An antibody Fv against a bacterial DUF433 protein

The target is a bacterial DUF433 domain-containing protein: MHQARQQIAPGIEAGPDLVSGTPVLQGTRIPIWAVVRALVDLGSIEEVARSYEVEPEQIKQALSYTADVLEDIRVGVLT

The starting Fv, numbered sequentially along each chain, is: VH: EVQLQQSGPVLVKPGASVKISCKASGYIFTKSKMHWVRQSNGKSLEWIGRIYPFIELGSYKHNFKDKASLTVDKSSSTAYMELHSLTSEDSAVYYCARDLLAYWGQGTTLTVSS VL: QAVVTQESALTTSPGETVTLTCRSSTGALTTSHSVNWVQEKPDHLFTGLIAGTSYRFPGVPARFSGSLIGDKAALTITGAQTEDEAIYFCALKDGFPYVFGGGTKLTVL

This is the structural model for those sequences.
Amino acid sequence: MHQARQQIAPGIEAGPDLVSGTPVLQGTRIPIWAVVRALVDLGSIEEVARSYEVEPEQIKQALSYTADVLEDIRVGVLT
Amino acid sequence: EVQLQQSGPVLVKPGASVKISCKASGYIFTKSKMHWVRQSNGKSLEWIGRIYPFIELGSYKHNFKDKASLTVDKSSSTAYMELHSLTSEDSAVYYCARDLLAYWGQGTTLTVSS
Amino acid sequence: QAVVTQESALTTSPGETVTLTCRSSTGALTTSHSVNWVQEKPDHLFTGLIAGTSYRFPGVPARFSGSLIGDKAALTITGAQTEDEAIYFCALKDGFPYVFGGGTKLTVL
């Protein structure tokens, strides 16, 4: 019983038992990096959402989070 | 050069709604998020929310979730903030600011007066 | 929620080095925090200077630098100029959203 899920951004959770602290879609164990990879492979927010059985808004939230992390890296914030 | 041009000052009565615009130029509008911030009494700054224009995803500080609605018009490179159910406590100067707060609009003065 | 504290006012002279500080009530600021610095000049003219604690935006004069000093974030102006007279806000990215300090009025005499 180690599931201390914390919302770290809209629609995004993390916790020590969630893929070794990797951010996931809220209410799932789907890592954000997997969402980004799936977008590259499928080319459509709608197709990725259908594939993971989540709402399209959740895929948009993963993209928003990814952009924020990359922006932090660009300005030298340790993430 | 990056420019953010906001709509002019607004005087309204309590209970009204207002829509403030922020027209962006000098960059690719859909590549950057837009923040909205207000300054009350010429002093304290308060973050309201942000929008990612390409995917049209808005996020809000909890106390502004029912007060503000953020939208964009991608074809005109314009961001909008609609403010609802205004009270005199909403009187402030409202700013749009791009991305990491690098570039700011000139501000829109909102006066809510009975 | 964090309370972000800045000096209310500082006075310096042209050519001097001045340091403005920004501290959080929730604890020491570290390299995992993101602190922005913004300049306000008369007639509501806001310009970003620093993001990510030390990243200076393109076009910002090199005399502006951001750093961590002890448990605080700092904005240092090395060789202050008269046009640097302004109000300076820091903003802490406390997860989500930003929390602003109260601003430091810098006077250059």

All structures and binding outcomes described here are computed predictions, not measurements.

The first trial combines heavy-chain I55V and D99N, and the prediction is a large regression from the starting design, which remains the reference, the best design so far. Heavy-chain Ile55 rests against target Lys60 and hydrogen-bonds to its backbone, while heavy-chain Asp99 lies near the like charge of target Glu71. Removing that repulsion might seem helpful, yet the variant cannot be placed reliably on the target, and this trial cannot separate the two swaps.

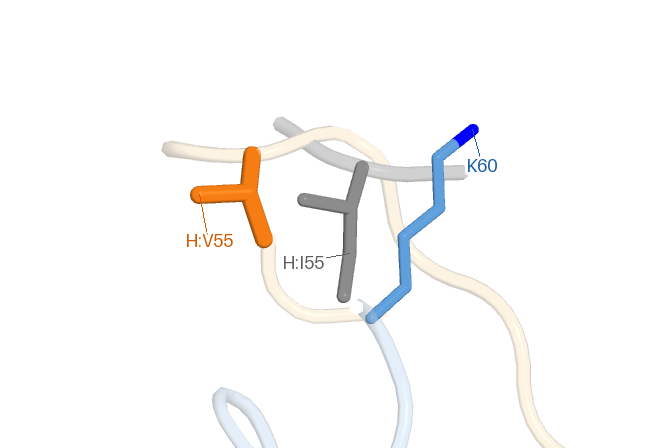
Heavy-chain I55V beside target Lys60, with the old side chain in gray, the new one in orange and the target in blue. Only one of the repeated predictions is pictured each time, with dashes for its possible hydrogen bonds; the text follows the consensus of the predictions, so the two can differ.

With heavy-chain Y52R, predicted affinity falls far below that of the reference. The tyrosine lies against Ser64 of the target helix and hydrogen-bonds to target Asp68. Arginine could in principle pair with that aspartate, but no dependable binding mode emerges. Heavy-chain Lys33 and Arg50 already form salt bridges to it, so the swap may crowd positive charge while giving up a useful ring.

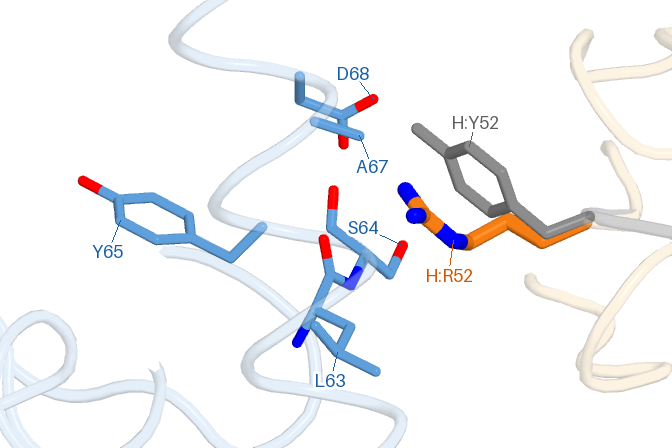
Heavy-chain Y52R, laid onto the earlier design's pose, with target Leu63, Ser64, Tyr65, Ala67 and Asp68.

For light-chain L29I and T31L, the computed consequence is a gain in complex formation. Light-chain position 29 makes no lasting target contact with either side chain. Light-chain Leu31, like the threonine before it, leans on target Leu78 and shares a backbone-to-backbone hydrogen bond with it; leucine may simply be the better nonpolar partner. Elsewhere, heavy-chain Asp99 gains a salt bridge to target Arg74. Neither swap can be credited alone, and both enter the reference.

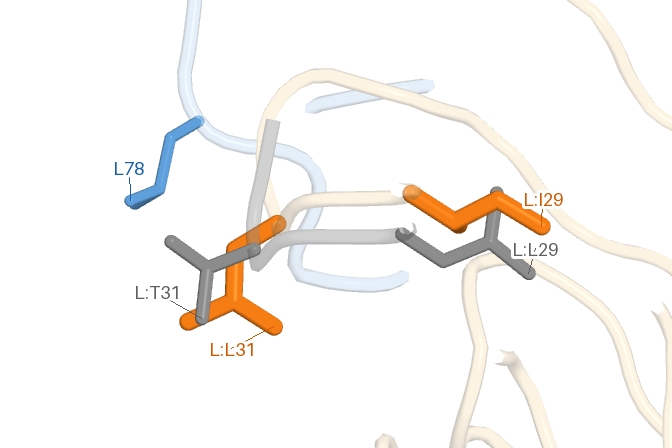
Light-chain T31L and L29I, shown with target Leu78.

The predicted effect of heavy-chain Y52W on binding is favorable. In the reference, the tyrosine lies against target Ser64, Ala67 and Asp68. Tryptophan gives up the hydrogen bond to that aspartate and covers target Leu63, Ser64 and Ala67. Heavy-chain Lys33 trades its salt bridge with target Glu71 for hydrogen bonds to target Ser64, and light-chain Ala51 settles against target Val75. A broad ring on this helix appears to matter more than the hydroxyl. The swap is carried forward.

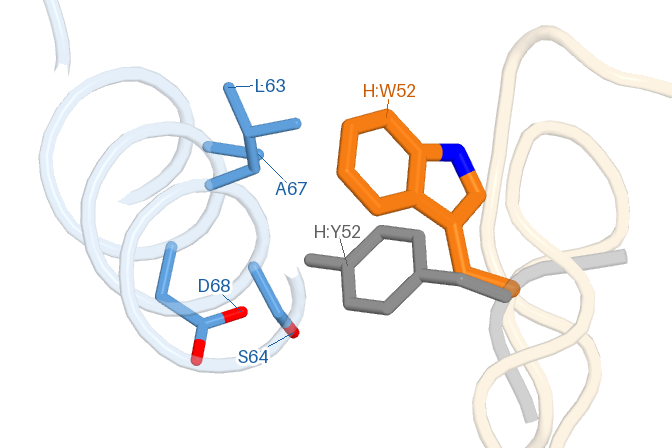
Heavy-chain Y52W with target Leu63, Ser64, Ala67 and Asp68.

Light-chain S32D with Y55Q is modelled as a severe regression from the reference. Light-chain Ser32 only grazes target Val77 and Leu78, while light-chain Tyr55 rests on target Val75. The variant yields no trustworthy complex, but a charge and a polar amide would plausibly both be poor partners for this nonpolar stretch.

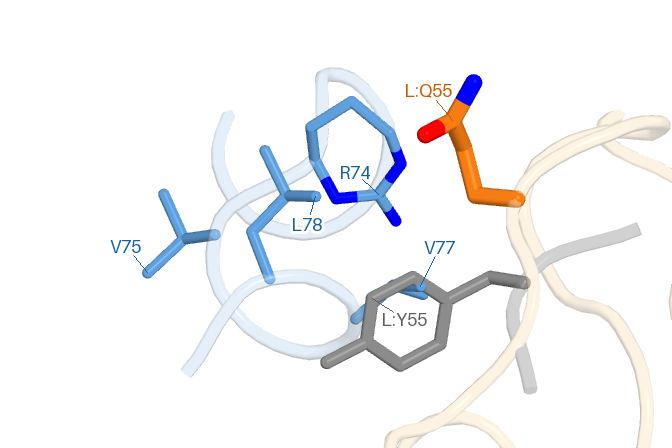
Light-chain Y55Q with target Arg74, Val75, Val77 and Leu78.

With light-chain S32N and F96Y, computed affinity drops sharply relative to the reference. The asparagine skims target Val77 and Leu78 as serine did, and the tyrosine sits on target Pro10 as phenylalanine did. These unchanged contacts do not explain the drop.

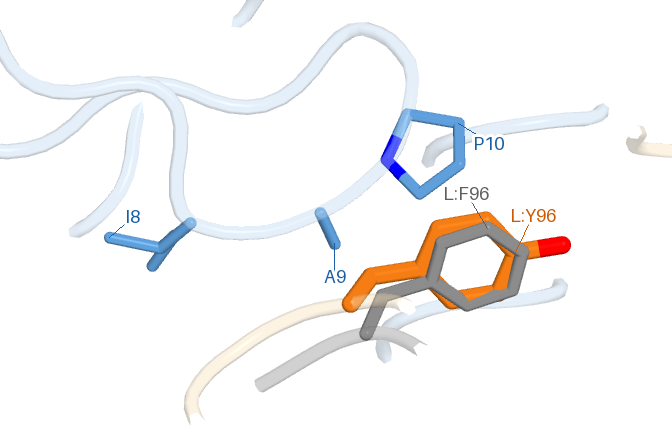
Light-chain F96Y with target Ile8, Ala9 and Pro10.

Heavy-chain L100R brings a large predicted loss in complex formation. The leucine, in CDR-H3, fits against target Glu71 and Val75. Despite the nearby glutamate, the arginine variant finds no convincing placement, which suggests that this site suits a compact nonpolar group better than a long, charged one.

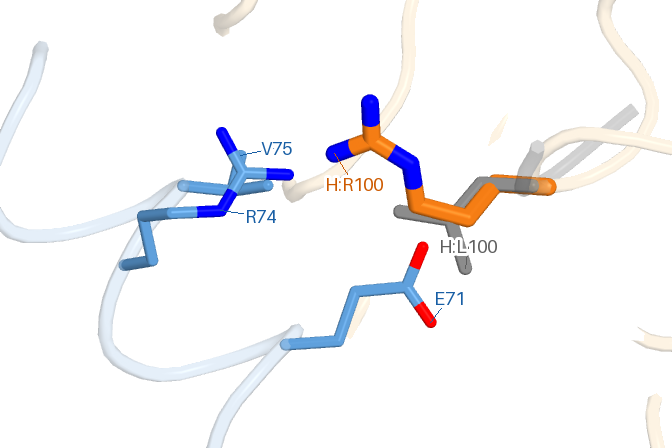
Heavy-chain L100R with target Glu71, Arg74 and Val75.

The effect of light-chain L31F on binding is predicted to be about neutral. Phenylalanine keeps both the backbone hydrogen bond and the packing with target Leu78, so the larger ring seems tolerated without adding anything. The reference keeps leucine.

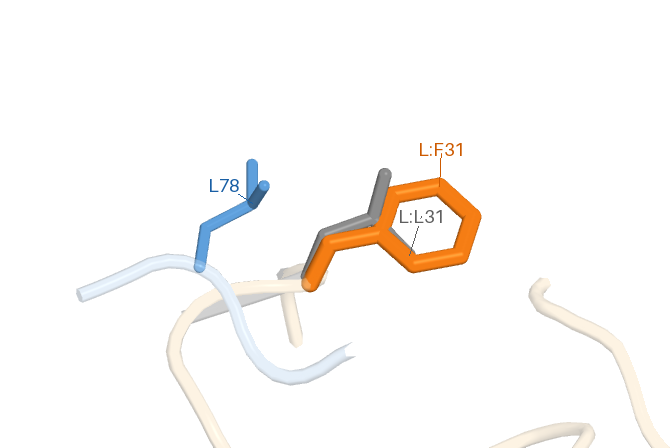
Light-chain L31F beside target Leu78.

Light-chain A51R together with K93R is computed to be a major step back from the reference. Light-chain Ala51, a framework residue, touches target Val75, and light-chain Lys93 forms a salt bridge with target Asp72. The variant has no reliable bound structure. Since K93R preserves the charge, a bulky arginine beside the valine is the likelier cause, though neither swap is tested alone.

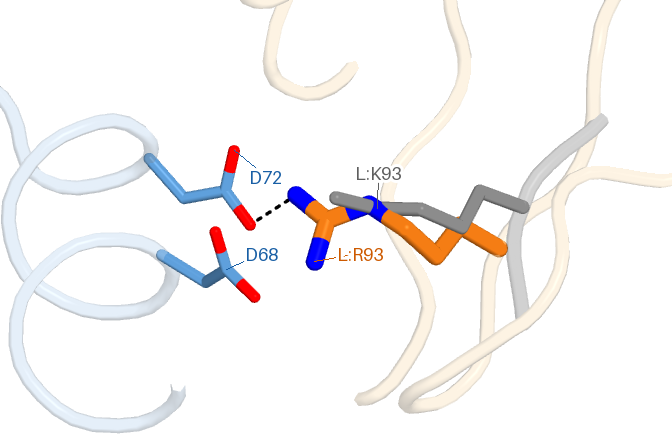
Light-chain K93R with target Asp68 and Asp72.

With heavy-chain L57K plus light-chain G52K and F96H, expected affinity is far lower than that of the reference. Heavy-chain Leu57 lies along target Lys60 and Gln61, light-chain Gly52 brushes target Val75 and Val77, and light-chain Phe96 meets target Pro10. One new lysine would face a like charge and the other a nonpolar patch, but with three swaps and no credible complex, the cause stays uncertain.

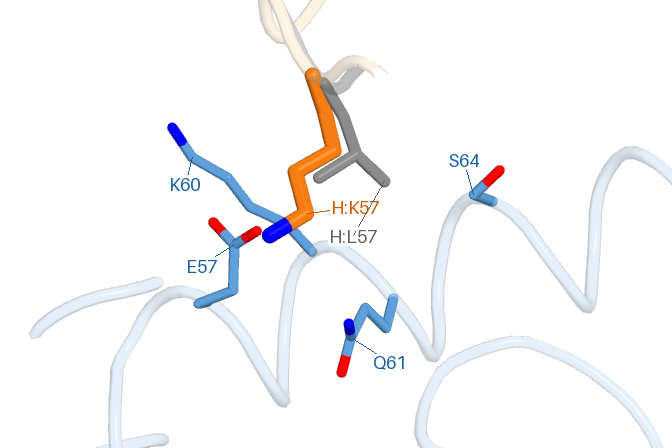
Heavy-chain L57K, laid onto the earlier design's pose, with target Glu57, Lys60, Gln61 and Ser64.

For light-chain G95Q, F96Y and P97M, the modelled consequence is a gain in complex formation. Where glycine scarcely reached target Ile8, light-chain Gln95 lies against target Gln7 and Ile8 and hydrogen-bonds to the former. The ring at light-chain position 96 leaves target Pro10 for target Ala9, Tyr65, Asp68 and Asp72, hydrogen-bonding to the last. Light-chain Met97, like the proline, makes no steady contact. F96Y did not shift this way alongside S32N, so replacing the flanking glycine and proline may reshape CDR-L3. Although light-chain Ala51 loosens from target Val75, all three swaps join the reference.

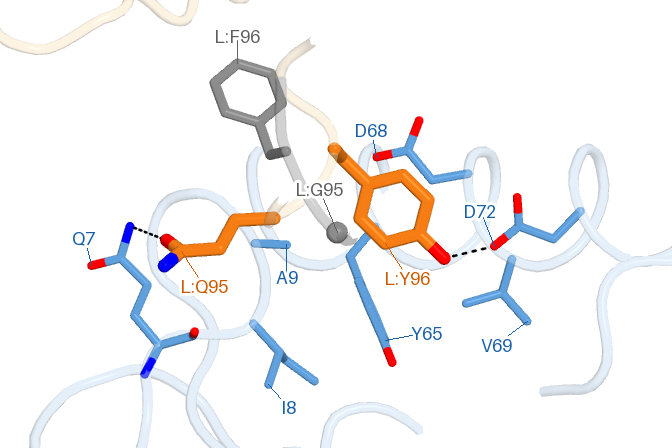
Light-chain F96Y and G95Q with target Gln7, Ile8, Ala9, Tyr65, Asp68 and Asp72.

The predicted effect of heavy-chain D99W on binding is detrimental. Tryptophan lies against target Arg74 but cannot replace the aspartate's salt bridge to it, and heavy-chain Leu100 loses its hold on target Val75. The new packing apparently does not repay these losses.

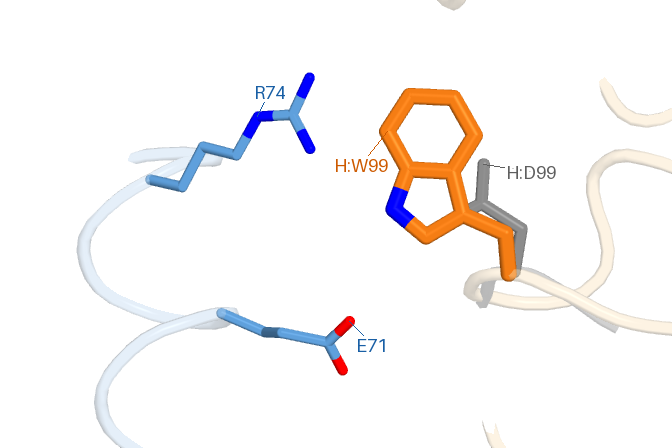
Heavy-chain D99W with target Glu71 and Arg74.

Heavy-chain D99E with light-chain A51I is predicted to be a large regression from the reference. Glutamate retains the salt bridge to target Arg74, and isoleucine presses on target Val75, which alanine now hardly reaches. Light-chain Gln95 loses its packing with target Gln7. Longer side chains may nudge the whole interface, but the contacts do not account for so large a decline.

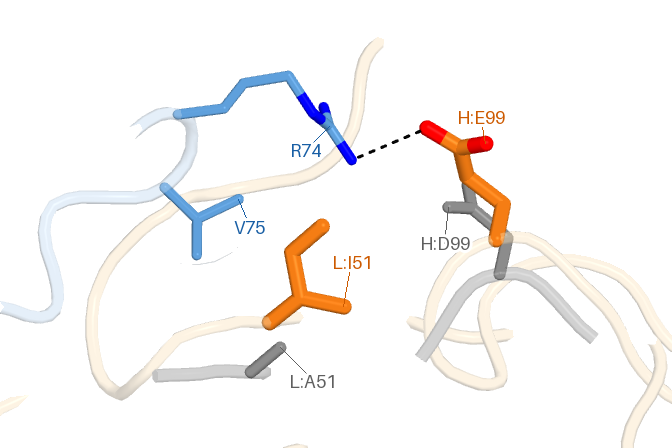
Heavy-chain D99E and light-chain A51I with target Arg74 and Val75.

With heavy-chain I55V alone, computed affinity roughly matches the reference, which keeps isoleucine. Valine still rests on target Lys60 but loses the backbone hydrogen bond, while heavy-chain Leu57 gains contact with target Glu57. This tolerance points to D99N as the damaging swap in the first trial, although the surrounding design has since changed.

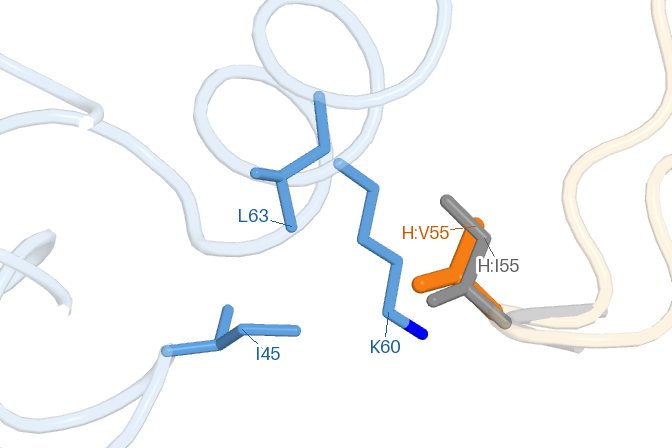
Heavy-chain I55V with target Ile45, Lys60 and Leu63.

Heavy-chain I28D and D99L with light-chain Y96F bring a steep predicted loss in complex formation. Heavy-chain position 28 has no steady target contact either way. Heavy-chain Leu99 forfeits the salt bridge to target Arg74 and merely brushes target Glu71. Light-chain Phe96 stays against target Ala9, Tyr65 and Asp68 but loses both packing and hydrogen bonding with target Asp72. These lost polar links probably outweigh a new hydrogen bond from light-chain Tyr55 to target Arg74, though their separate costs are unknown.

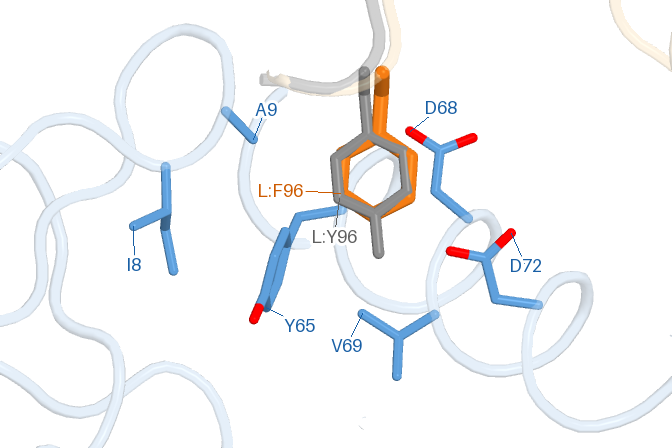
Light-chain Y96F with target Ala9, Tyr65, Asp68 and Asp72.

The best design overall carries heavy-chain Y52W and light-chain L29I, T31L, G95Q, F96Y and P97M, and is predicted to bind far better than the start: VH: EVQLQQSGPVLVKPGASVKISCKASGYIFTKSKMHWVRQSNGKSLEWIGRIWPFIELGSYKHNFKDKASLTVDKSSSTAYMELHSLTSEDSAVYYCARDLLAYWGQGTTLTVSS VL: QAVVTQESALTTSPGETVTLTCRSSTGAITLSHSVNWVQEKPDHLFTGLIAGTSYRFPGVPARFSGSLIGDKAALTITGAQTEDEAIYFCALKDQYMYVFGGGTKLTVL

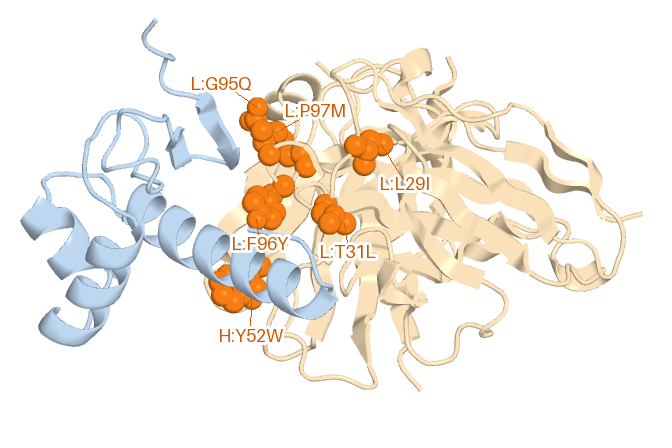
The final complex, with the target in pale blue, the binder in pale orange and side chains that differ from the start as orange spheres.

The predictions favor a binder that pairs with the charges of the target helix and covers its nonpolar surface. Heavy-chain Lys33 and Arg50 meet target Asp68, light-chain Lys93 meets target Asp72, and heavy-chain Asp99 meets target Arg74. Every variant replacing Asp99 fares worse, though only tryptophan is tested alone. Along the helix, the favored heavy-chain side chains are a broad aromatic at 52 and aliphatic groups at 55, 57 and 100.

On the light chain, the predictions favor leucine or phenylalanine at 31 against target Leu78, tyrosine at 55 over target Val75, and Gln95, Tyr96 and Met97 as a set, reaching the target's Gln7 strand and Asp72. They disfavor arginine at heavy-chain 52 or 100 and, less certainly because those swaps come in combinations, added bulk or charge at light-chain 32, 51 and 52, beside the target's nonpolar C-terminal stretch.